The target was a bacterial protein-tyrosine-phosphatase. The site lay mainly along its N-terminal segment, with a helix on one side and the loops around a glycine-rich stretch on the other.

Target sequence: MESLFIMHPFDILNLDNGARLIFTPCPGTKEASLQASLKTLQAAGADAVVTMMPDAELSEFKADSLPAECAALGLAWFQLPVEDDCAPEAPFAAAFANHKADLLARLAAGQTLAIHCRGGSGRTGLMAAILLLEAGYAPTQVKSLVQGLRPKALTLAPHVHYLNTHYSFAG

The starting binder was a nanobody of 116 residues: EVQLVESGGGLVQAGGSLRLSCAASGSSIINKIMGWYRQAPGKQRVVVASILNPGLIEYSNSVKGRFTISRDNAKNTVYLQMNSLKPEDTAVYYCWLRYNYDRDYWGQGTQVTVSS

Co-folded model of the target and the binder:
Amino acid sequence: MESLFIMHPFDILNLDNGARLIFTPCPGTKEASLQASLKTLQAAGADAVVTMMPDAELSEFKADSLPAECAALGLAWFQLPVEDDCAPEAPFAAAFANHKADLLARLAAGQTLAIHCRGGSGRTGLMAAILLLEAGYAPTQVKSLVQGLRPKALTLAPHVHYLNTHYSFAG
Amino acid sequence: EVQLVESGGGLVQAGGSLRLSCAASGSSIINKIMGWYRQAPGKQRVVVASILNPGLIEYSNSVKGRFTISRDNAKNTVYLQMNSLKPEDTAVYYCWLRYNYDRDYWGQGTQVTVSS
């Protein structure tokens, strides 16, 4: 049987300064291998990969090699772990404190960040929203941009609560 | 609503050539993964070729060197140039677009029949 050789899916959010956010499911969890998935994201223009999955979840979906595979392709790798269906908690806060300045500098420089969780919608949209809010985008604009690509993003109660608390997202 | 419309199929003698076209509407194809699948009688639909951009193109082993996928972003159209056709290439060819990471769009298909 000929292999189903289908490129890893993604969607691109274009920002005003030419920077981009790529929304994508976990590399290697669709039809393409992890390596082929990362090559697709690189061909789409990614400079860095931002992983929202904790280590245990990466192991569950056989994506433990993500940091090494990113390094092999010259892609920067960042992990900002959020448990599925949960608000960001202490592990996210610690990771974001360490990586926020770099991520925002990359966006200001016009780079492309590929953001993924398991499915590429809920936690991915949450991370995109956080980065846009940190970059100074208005909450209504952020909601429109993110939900334009992922209509169900920014609707989960724990995520909405987090955004309202930390960024006054609803006002 | 994304719509894909294939054209260019038909009957051709072995060794001949055909060019399939797939016109997309309802979405720009820029930065979208697109491709072609085919389904032979009594068989499963299988990938033939896919393209993101000229730097990332994939072919099934059975068509490498004979088929060429290309895209014209200005016309919002993807092409499949099929050369050195063989009877085993006889199938319904479907245009395909990977939209949201978990949603694909398909055309209605165009029949290609290669007679010996």

Every structure and binding effect described here was computed, not measured. Residues are numbered sequentially along each chain, without an antibody scheme.

The first step changed binder isoleucine 33 to tyrosine, leucine 52 to tyrosine, glutamate 58 to alanine and aspartate 102 to lysine. Ile33 had rested on target Met7 and Phe10, Leu52 on target Phe10, Ala43 and Ala44, and Glu58 on target Phe5; Asp102 had no consistent partner. The predicted affinity fell far below that of the starting design. No reliable pose emerged, though two added rings may have crowded the hydrophobic patch.

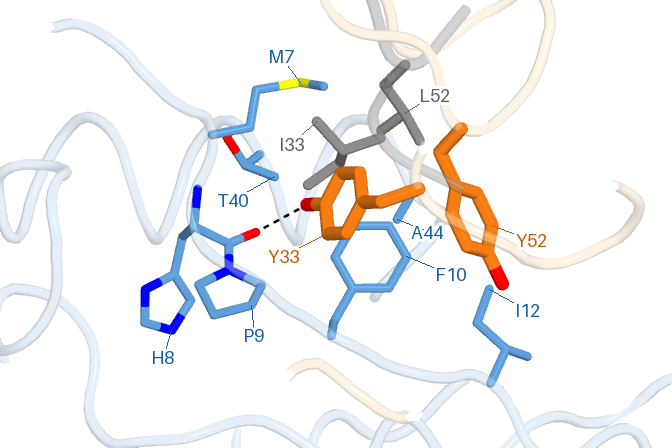
Isoleucine 33 to tyrosine and leucine 52 to tyrosine near target Met7 and Phe10, with old side chains gray, new ones orange and target residues blue. Throughout, dashed lines are the polar contacts of just the one model drawn; the text follows the consensus of the predictions, so the two can differ.

Step two changed arginine 98 to glutamate. The arginine had contacted target Ile6 and Pro9, hydrogen-bonded to the Met7 backbone and formed a salt bridge with Glu31. Compared with the start, this was predicted to reduce affinity. The binder could not be placed with confidence, but reversing the charge opposite target Glu31 probably turned attraction into repulsion.

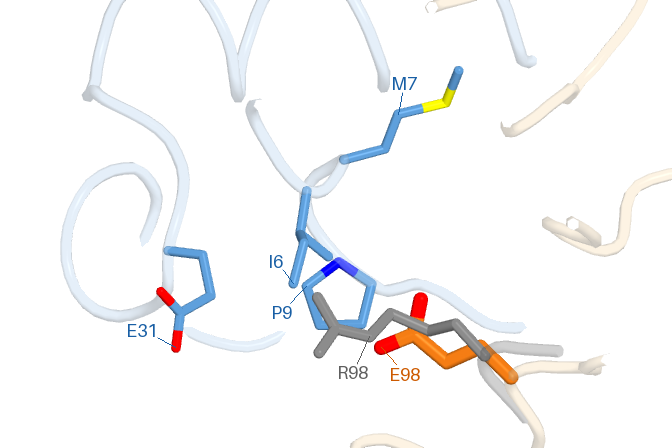
Arginine 98 to glutamate, with target Ile6, Met7, Pro9 and Glu31.

Next came leucine 52 to phenylalanine, where CDR2 met target Phe10, Ala43 and Ala44. For this variant, the interface was expected to bind worse. Its geometry was uncertain, but the ring may have been too bulky against the helix.

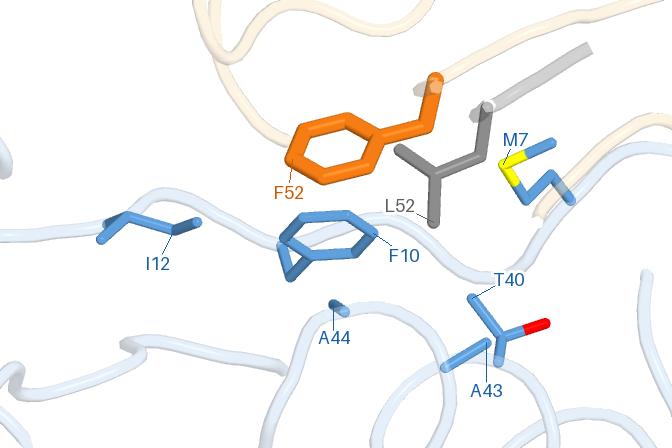
Leucine 52 to phenylalanine, with target Phe10, Ala43 and Ala44.

Step four changed leucine 52 to valine, against the same three target residues. With this substitution, the modelled complex was far less stable and had no dependable pose. A shorter, beta-branched side chain probably could not fill the space that leucine did.

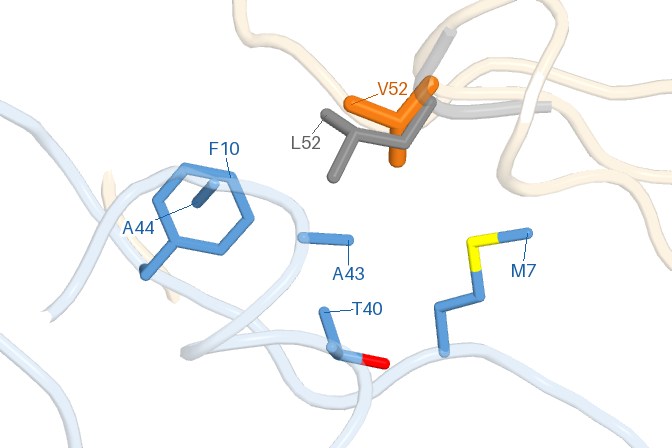
Leucine 52 to valine, laid onto the earlier pose, with target Phe10, Ala43 and Ala44.

Step five combined leucine 52 to tyrosine, leucine 56 to tryptophan, isoleucine 57 to phenylalanine and tyrosine 101 to alanine. Beside the binder's Leu52, Leu56 had covered target Met7, Thr40 and Ala43, while Ile57 grazed target Met7. Tyr101 had lain against target Pro25, Gly119 to Ser121, and Arg150. The computed affinity trailed far behind the start's. Without a trustworthy pose, crowding in CDR2 and the missing CDR3 ring both remained plausible causes.

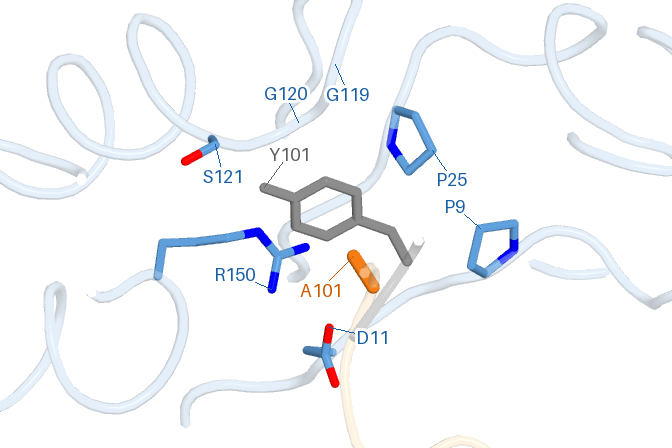
Tyrosine 101 to alanine, with target Pro25, Gly119, Gly120, Ser121 and Arg150.

Step six changed asparagine 100 to threonine in CDR3, where the asparagine had brushed target Asp11 and Arg150. This was predicted to enhance affinity, and the variant became the best design so far. Threonine itself only skimmed target Asp11, but the backbone of binder Tyr101 gained a hydrogen bond to that aspartate. Binder Lys32 lost its salt bridge to it, and binder Tyr37 left target Ile6. The benefit was probably indirect, through the shape of the loop.

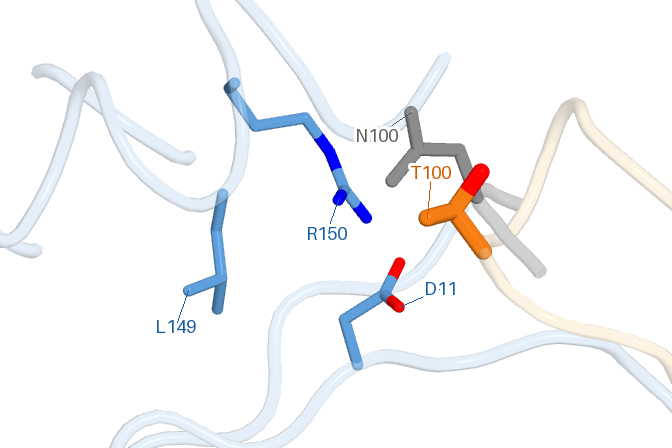
Asparagine 100 to threonine, with target Asp11, Leu149 and Arg150.

Then came arginine 98 to lysine, at a position still engaging target Pro9, Glu31 and the Met7 backbone. The interface was predicted to bind far worse, and no pose was convincing. Positive charge alone apparently could not replace arginine's hydrogen-bonding geometry in this setting.

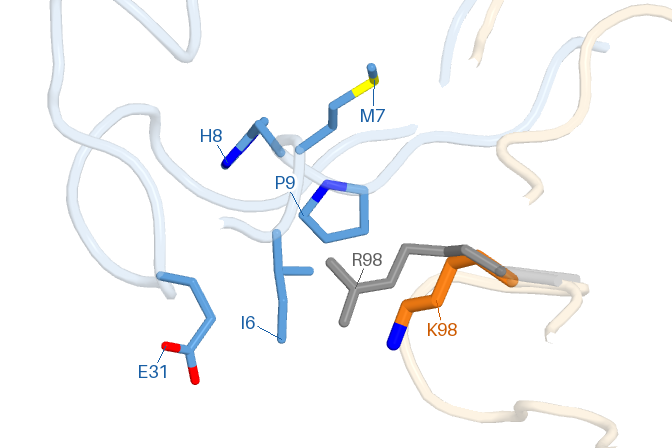
Arginine 98 to lysine, with target Met7, Pro9 and Glu31.

Step eight changed glycine 55 to alanine, at a CDR2 position with no persistent target contact. With alanine there, the modelled complex was about as stable as before. The methyl group found no steady partner either, and glycine stayed.

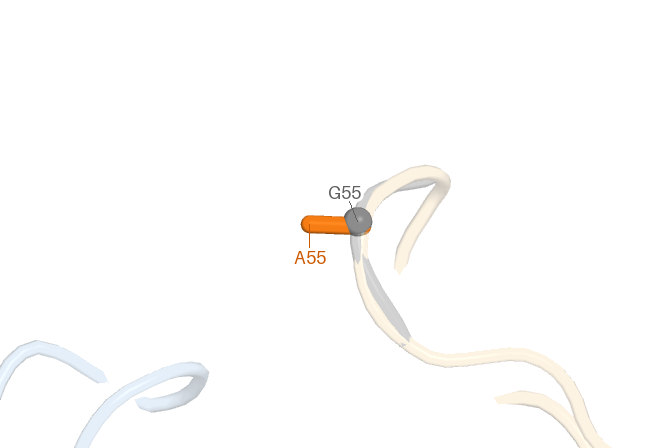
Glycine 55 to alanine, with no target residue close enough to draw.

Step nine changed tyrosine 101 to asparagine. The tyrosine had by then settled against target Pro9 and Arg150, its backbone bonded to Asp11. The predicted affinity trailed that of the best design so far. Asparagine touched target Pro25 and hydrogen-bonded to Arg150 and the Gly119 backbone, which apparently did not make up for the lost ring packing and Asp11 bond.

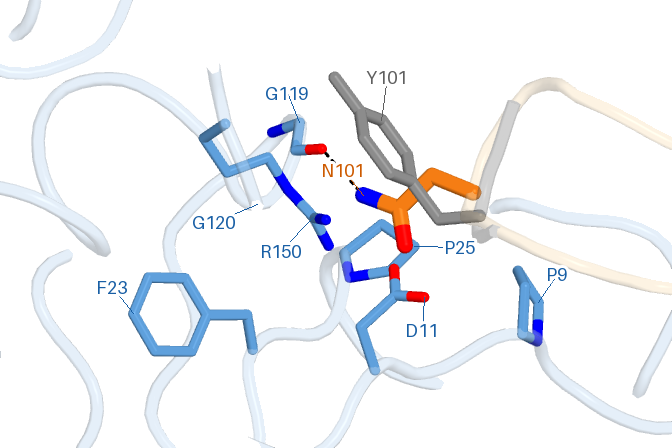
Tyrosine 101 to asparagine, with target Asp11, Pro25, Gly119 and Arg150.

Step ten combined glycine 55 to alanine, arginine 98 to lysine, tyrosine 101 to arginine and aspartate 104 to histidine. Gly55 and Asp104 had no steady partners; Arg98 had held target Met7, Pro9 and Glu31, and Tyr101 target Pro9, Asp11 and Arg150. Together these were predicted to enhance affinity, and all four were carried forward.

The pose shifted. Lys98 now hydrogen-bonded to the backbone of target Phe10. Arg101 kept the backbone bond to target Asp11, added a bond to the target's Gly119 backbone and lay against its Arg150 despite their like charges. Ala55 grazed target Ala43, His104 stayed free, and binder Asn31 gained hydrogen bonds to target Asn14 and Arg20. The shift may explain why lysine was now tolerated, but no single substitution could take the credit.

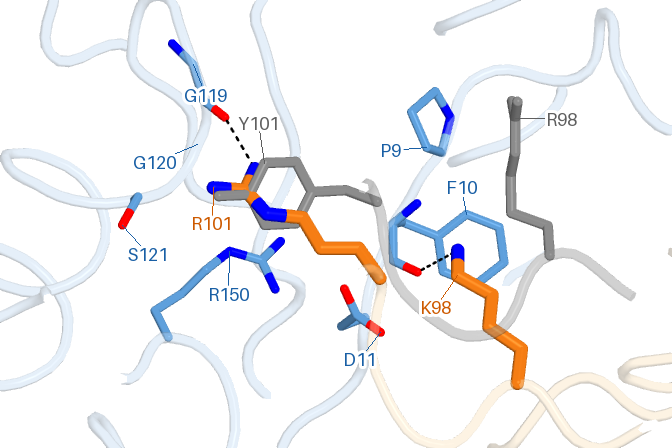
Tyrosine 101 to arginine and arginine 98 to lysine, with target Phe10, Asp11, Gly119 and Arg150.

Step eleven changed leucine 56 to aspartate, where the leucine had covered target Met7, Phe10, Thr40, Ala43 and Ala44. This variant's interface was expected to bind far worse. No reliable pose was found, but burying a carboxylate against this mostly nonpolar surface was probably costly.

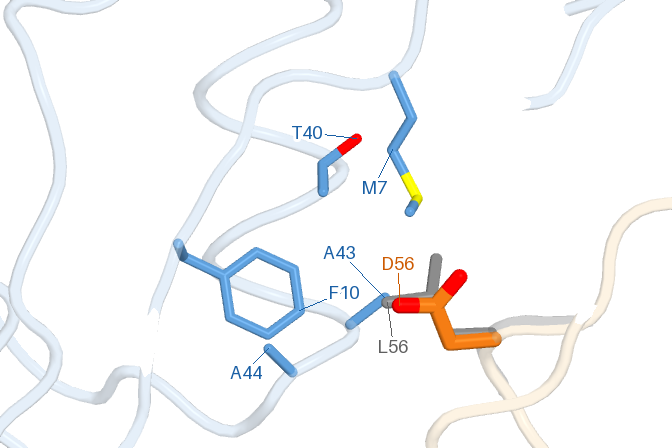
Leucine 56 to aspartate, laid onto the earlier pose, with target Met7, Phe10, Thr40, Ala43 and Ala44.

Step twelve brought asparagine 31 to threonine, isoleucine 33 to proline, leucine 56 to phenylalanine and tyrosine 59 to proline. Asn31 had engaged target Ile12, Asn14 and Arg20, Ile33 target Phe10, and Leu56 the hydrophobic patch; Tyr59 had no regular contact. With these changes, the computed complex was far less stable, its arrangement uncertain. The prolines may have distorted the binder's backbone, though lost hydrogen bonds or crowding could also have contributed.

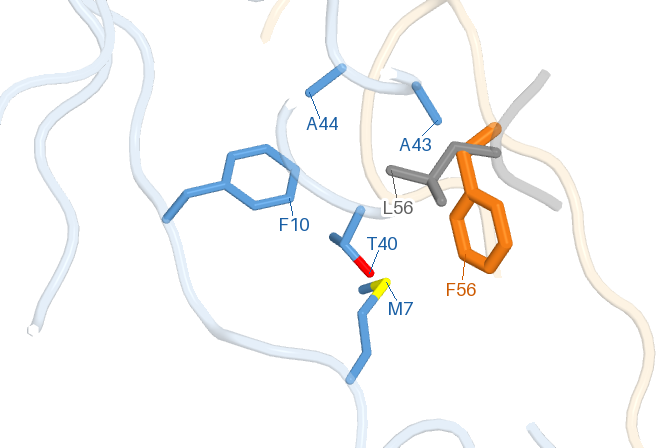
Leucine 56 to phenylalanine, laid onto the earlier pose, with target Met7, Phe10 and Ala43.

Step thirteen changed glutamate 58 to aspartate, tyrosine 59 to leucine, tyrosine 99 to phenylalanine and arginine 101 to lysine. Glu58 had grazed target Leu4 and Tyr99 target Asp11, Tyr59 was free, and Arg101 had engaged target Asp11, Gly119 and Arg150. The predicted affinity fell far short of that of the best design so far. Asp58 and, faintly, Leu59 met target Leu4, Phe99 brushed target Asp11 and Gly148, and Lys101 lacked the bond to target Gly119. These modest differences did not explain so large a drop.

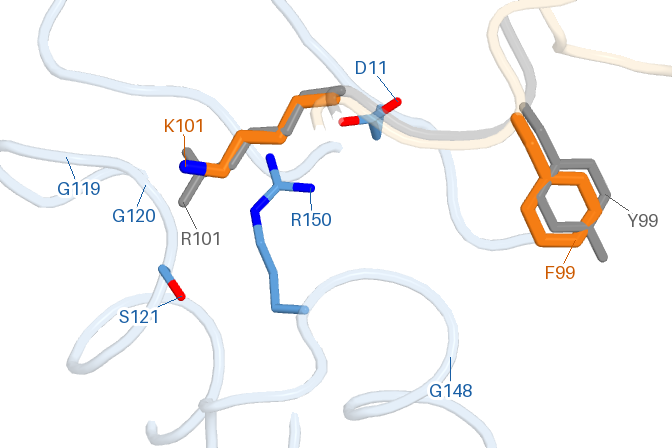
Arginine 101 to lysine and tyrosine 99 to phenylalanine, with target Asp11, Gly119, Gly148 and Arg150.

Step fourteen made arginine 101 to lysine alone, from the same contacts. Compared with the best design so far, it was predicted to reduce affinity. Lysine retained target Asp11 and Arg150 but missed Gly119, and binder Leu56 lost target Thr40. The guanidinium's reach probably mattered, and the smaller loss suggested that the other substitutions had added to the preceding drop.

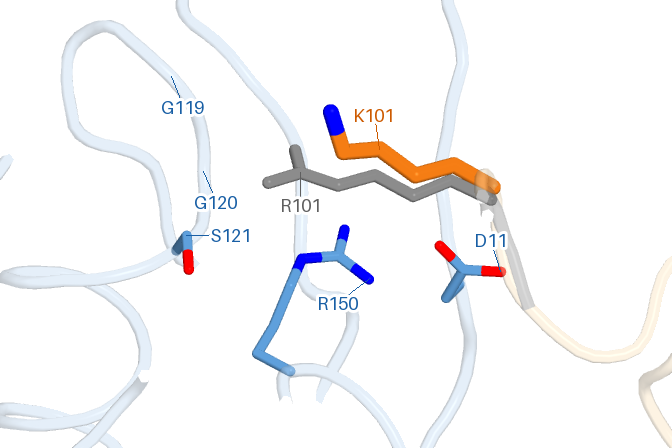
Arginine 101 to lysine, with target Asp11, Gly119 and Arg150.

Step fifteen changed isoleucine 33 to leucine in CDR1, where isoleucine had rested on target Phe10. The modelled interface bound better, and the substitution was kept. Leucine only grazed target Met7, but the backbone of binder Ile30 gained a hydrogen bond to target Asn14, and binder Ala55 settled onto target Ala43, while binder Leu56 lost target Thr40. Removing the beta branch may have let the neighboring residues seat better.

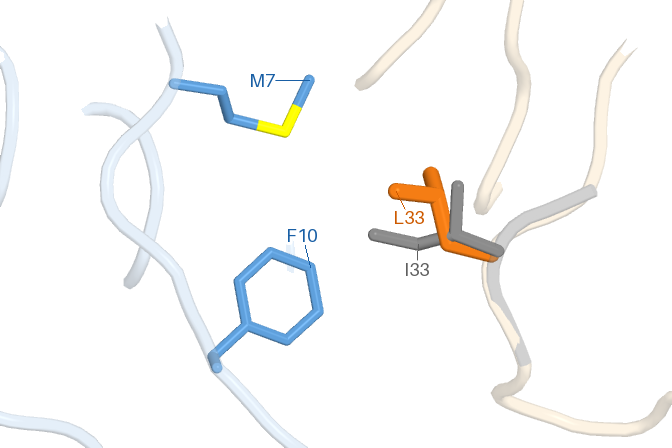
Isoleucine 33 to leucine, with target Met7 and Phe10.

Step sixteen changed arginine 101 to isoleucine, again opposite target Asp11, Gly119 and Arg150. With isoleucine there, the complex was predicted to be less stable. The new residue lay against target Pro9, Phe10 and Asp11 and kept its backbone bond, but gave up the target's Gly119 and Arg150, while binder Asn31 lost its packing against target Arg20. A short nonpolar side chain presumably could neither reach nor bond to the glycine-rich loop.

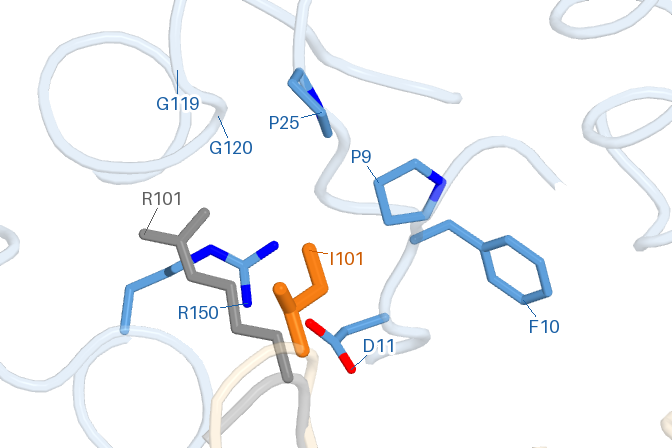
Arginine 101 to isoleucine, with target Pro9, Phe10, Asp11, Gly119 and Arg150.

The best design overall came from step fifteen. It carried Leu33, Ala55, Lys98, Thr100, Arg101 and His104, and was predicted to bind far better than the start, through a confidently modelled interface.

Final sequence: EVQLVESGGGLVQAGGSLRLSCAASGSSIINKLMGWYRQAPGKQRVVVASILNPALIEYSNSVKGRFTISRDNAKNTVYLQMNSLKPEDTAVYYCWLKYTRDRHYWGQGTQVTVSS

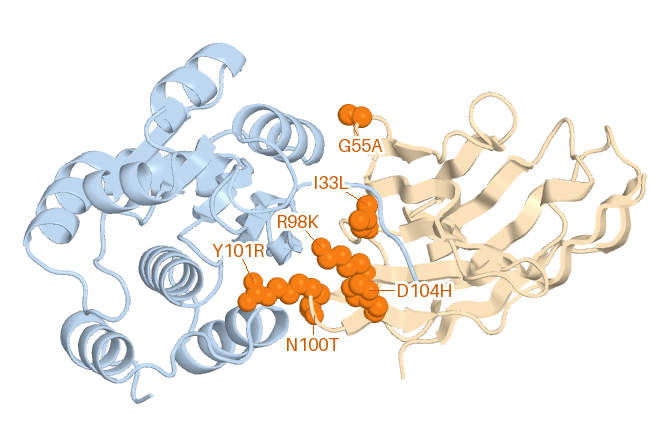
The whole final complex, with the target pale blue, the binder pale orange and side chains that differ from the start as orange spheres.

Against this target, the predictions favored leucines at binder positions 52 and 56, covering the nonpolar patch of target Met7, Phe10, Ile12, Ala43 and Ala44. Around that core they favored hydrogen bonds, from binder Asn31 to target Asn14 and Arg20, and from binder Asn53 and Lys98 to the backbones of target Ala43 and Phe10, respectively. At binder position 101, arginine outdid lysine and isoleucine, and it was the only residue tried there that bonded to both target Asp11 and Gly119. Binder Leu33 and Thr100 each helped, apparently by positioning their neighbors.

The predictions disfavored an aromatic or shorter side chain at binder position 52 and an acid at 56 or 98, and every combination that put new rings on the hydrophobic patch fared badly. Position 98 called for a basic hydrogen-bond donor suited to the pose: arginine in the original arrangement, with lysine tolerated only alongside the substitutions that accompanied the shift.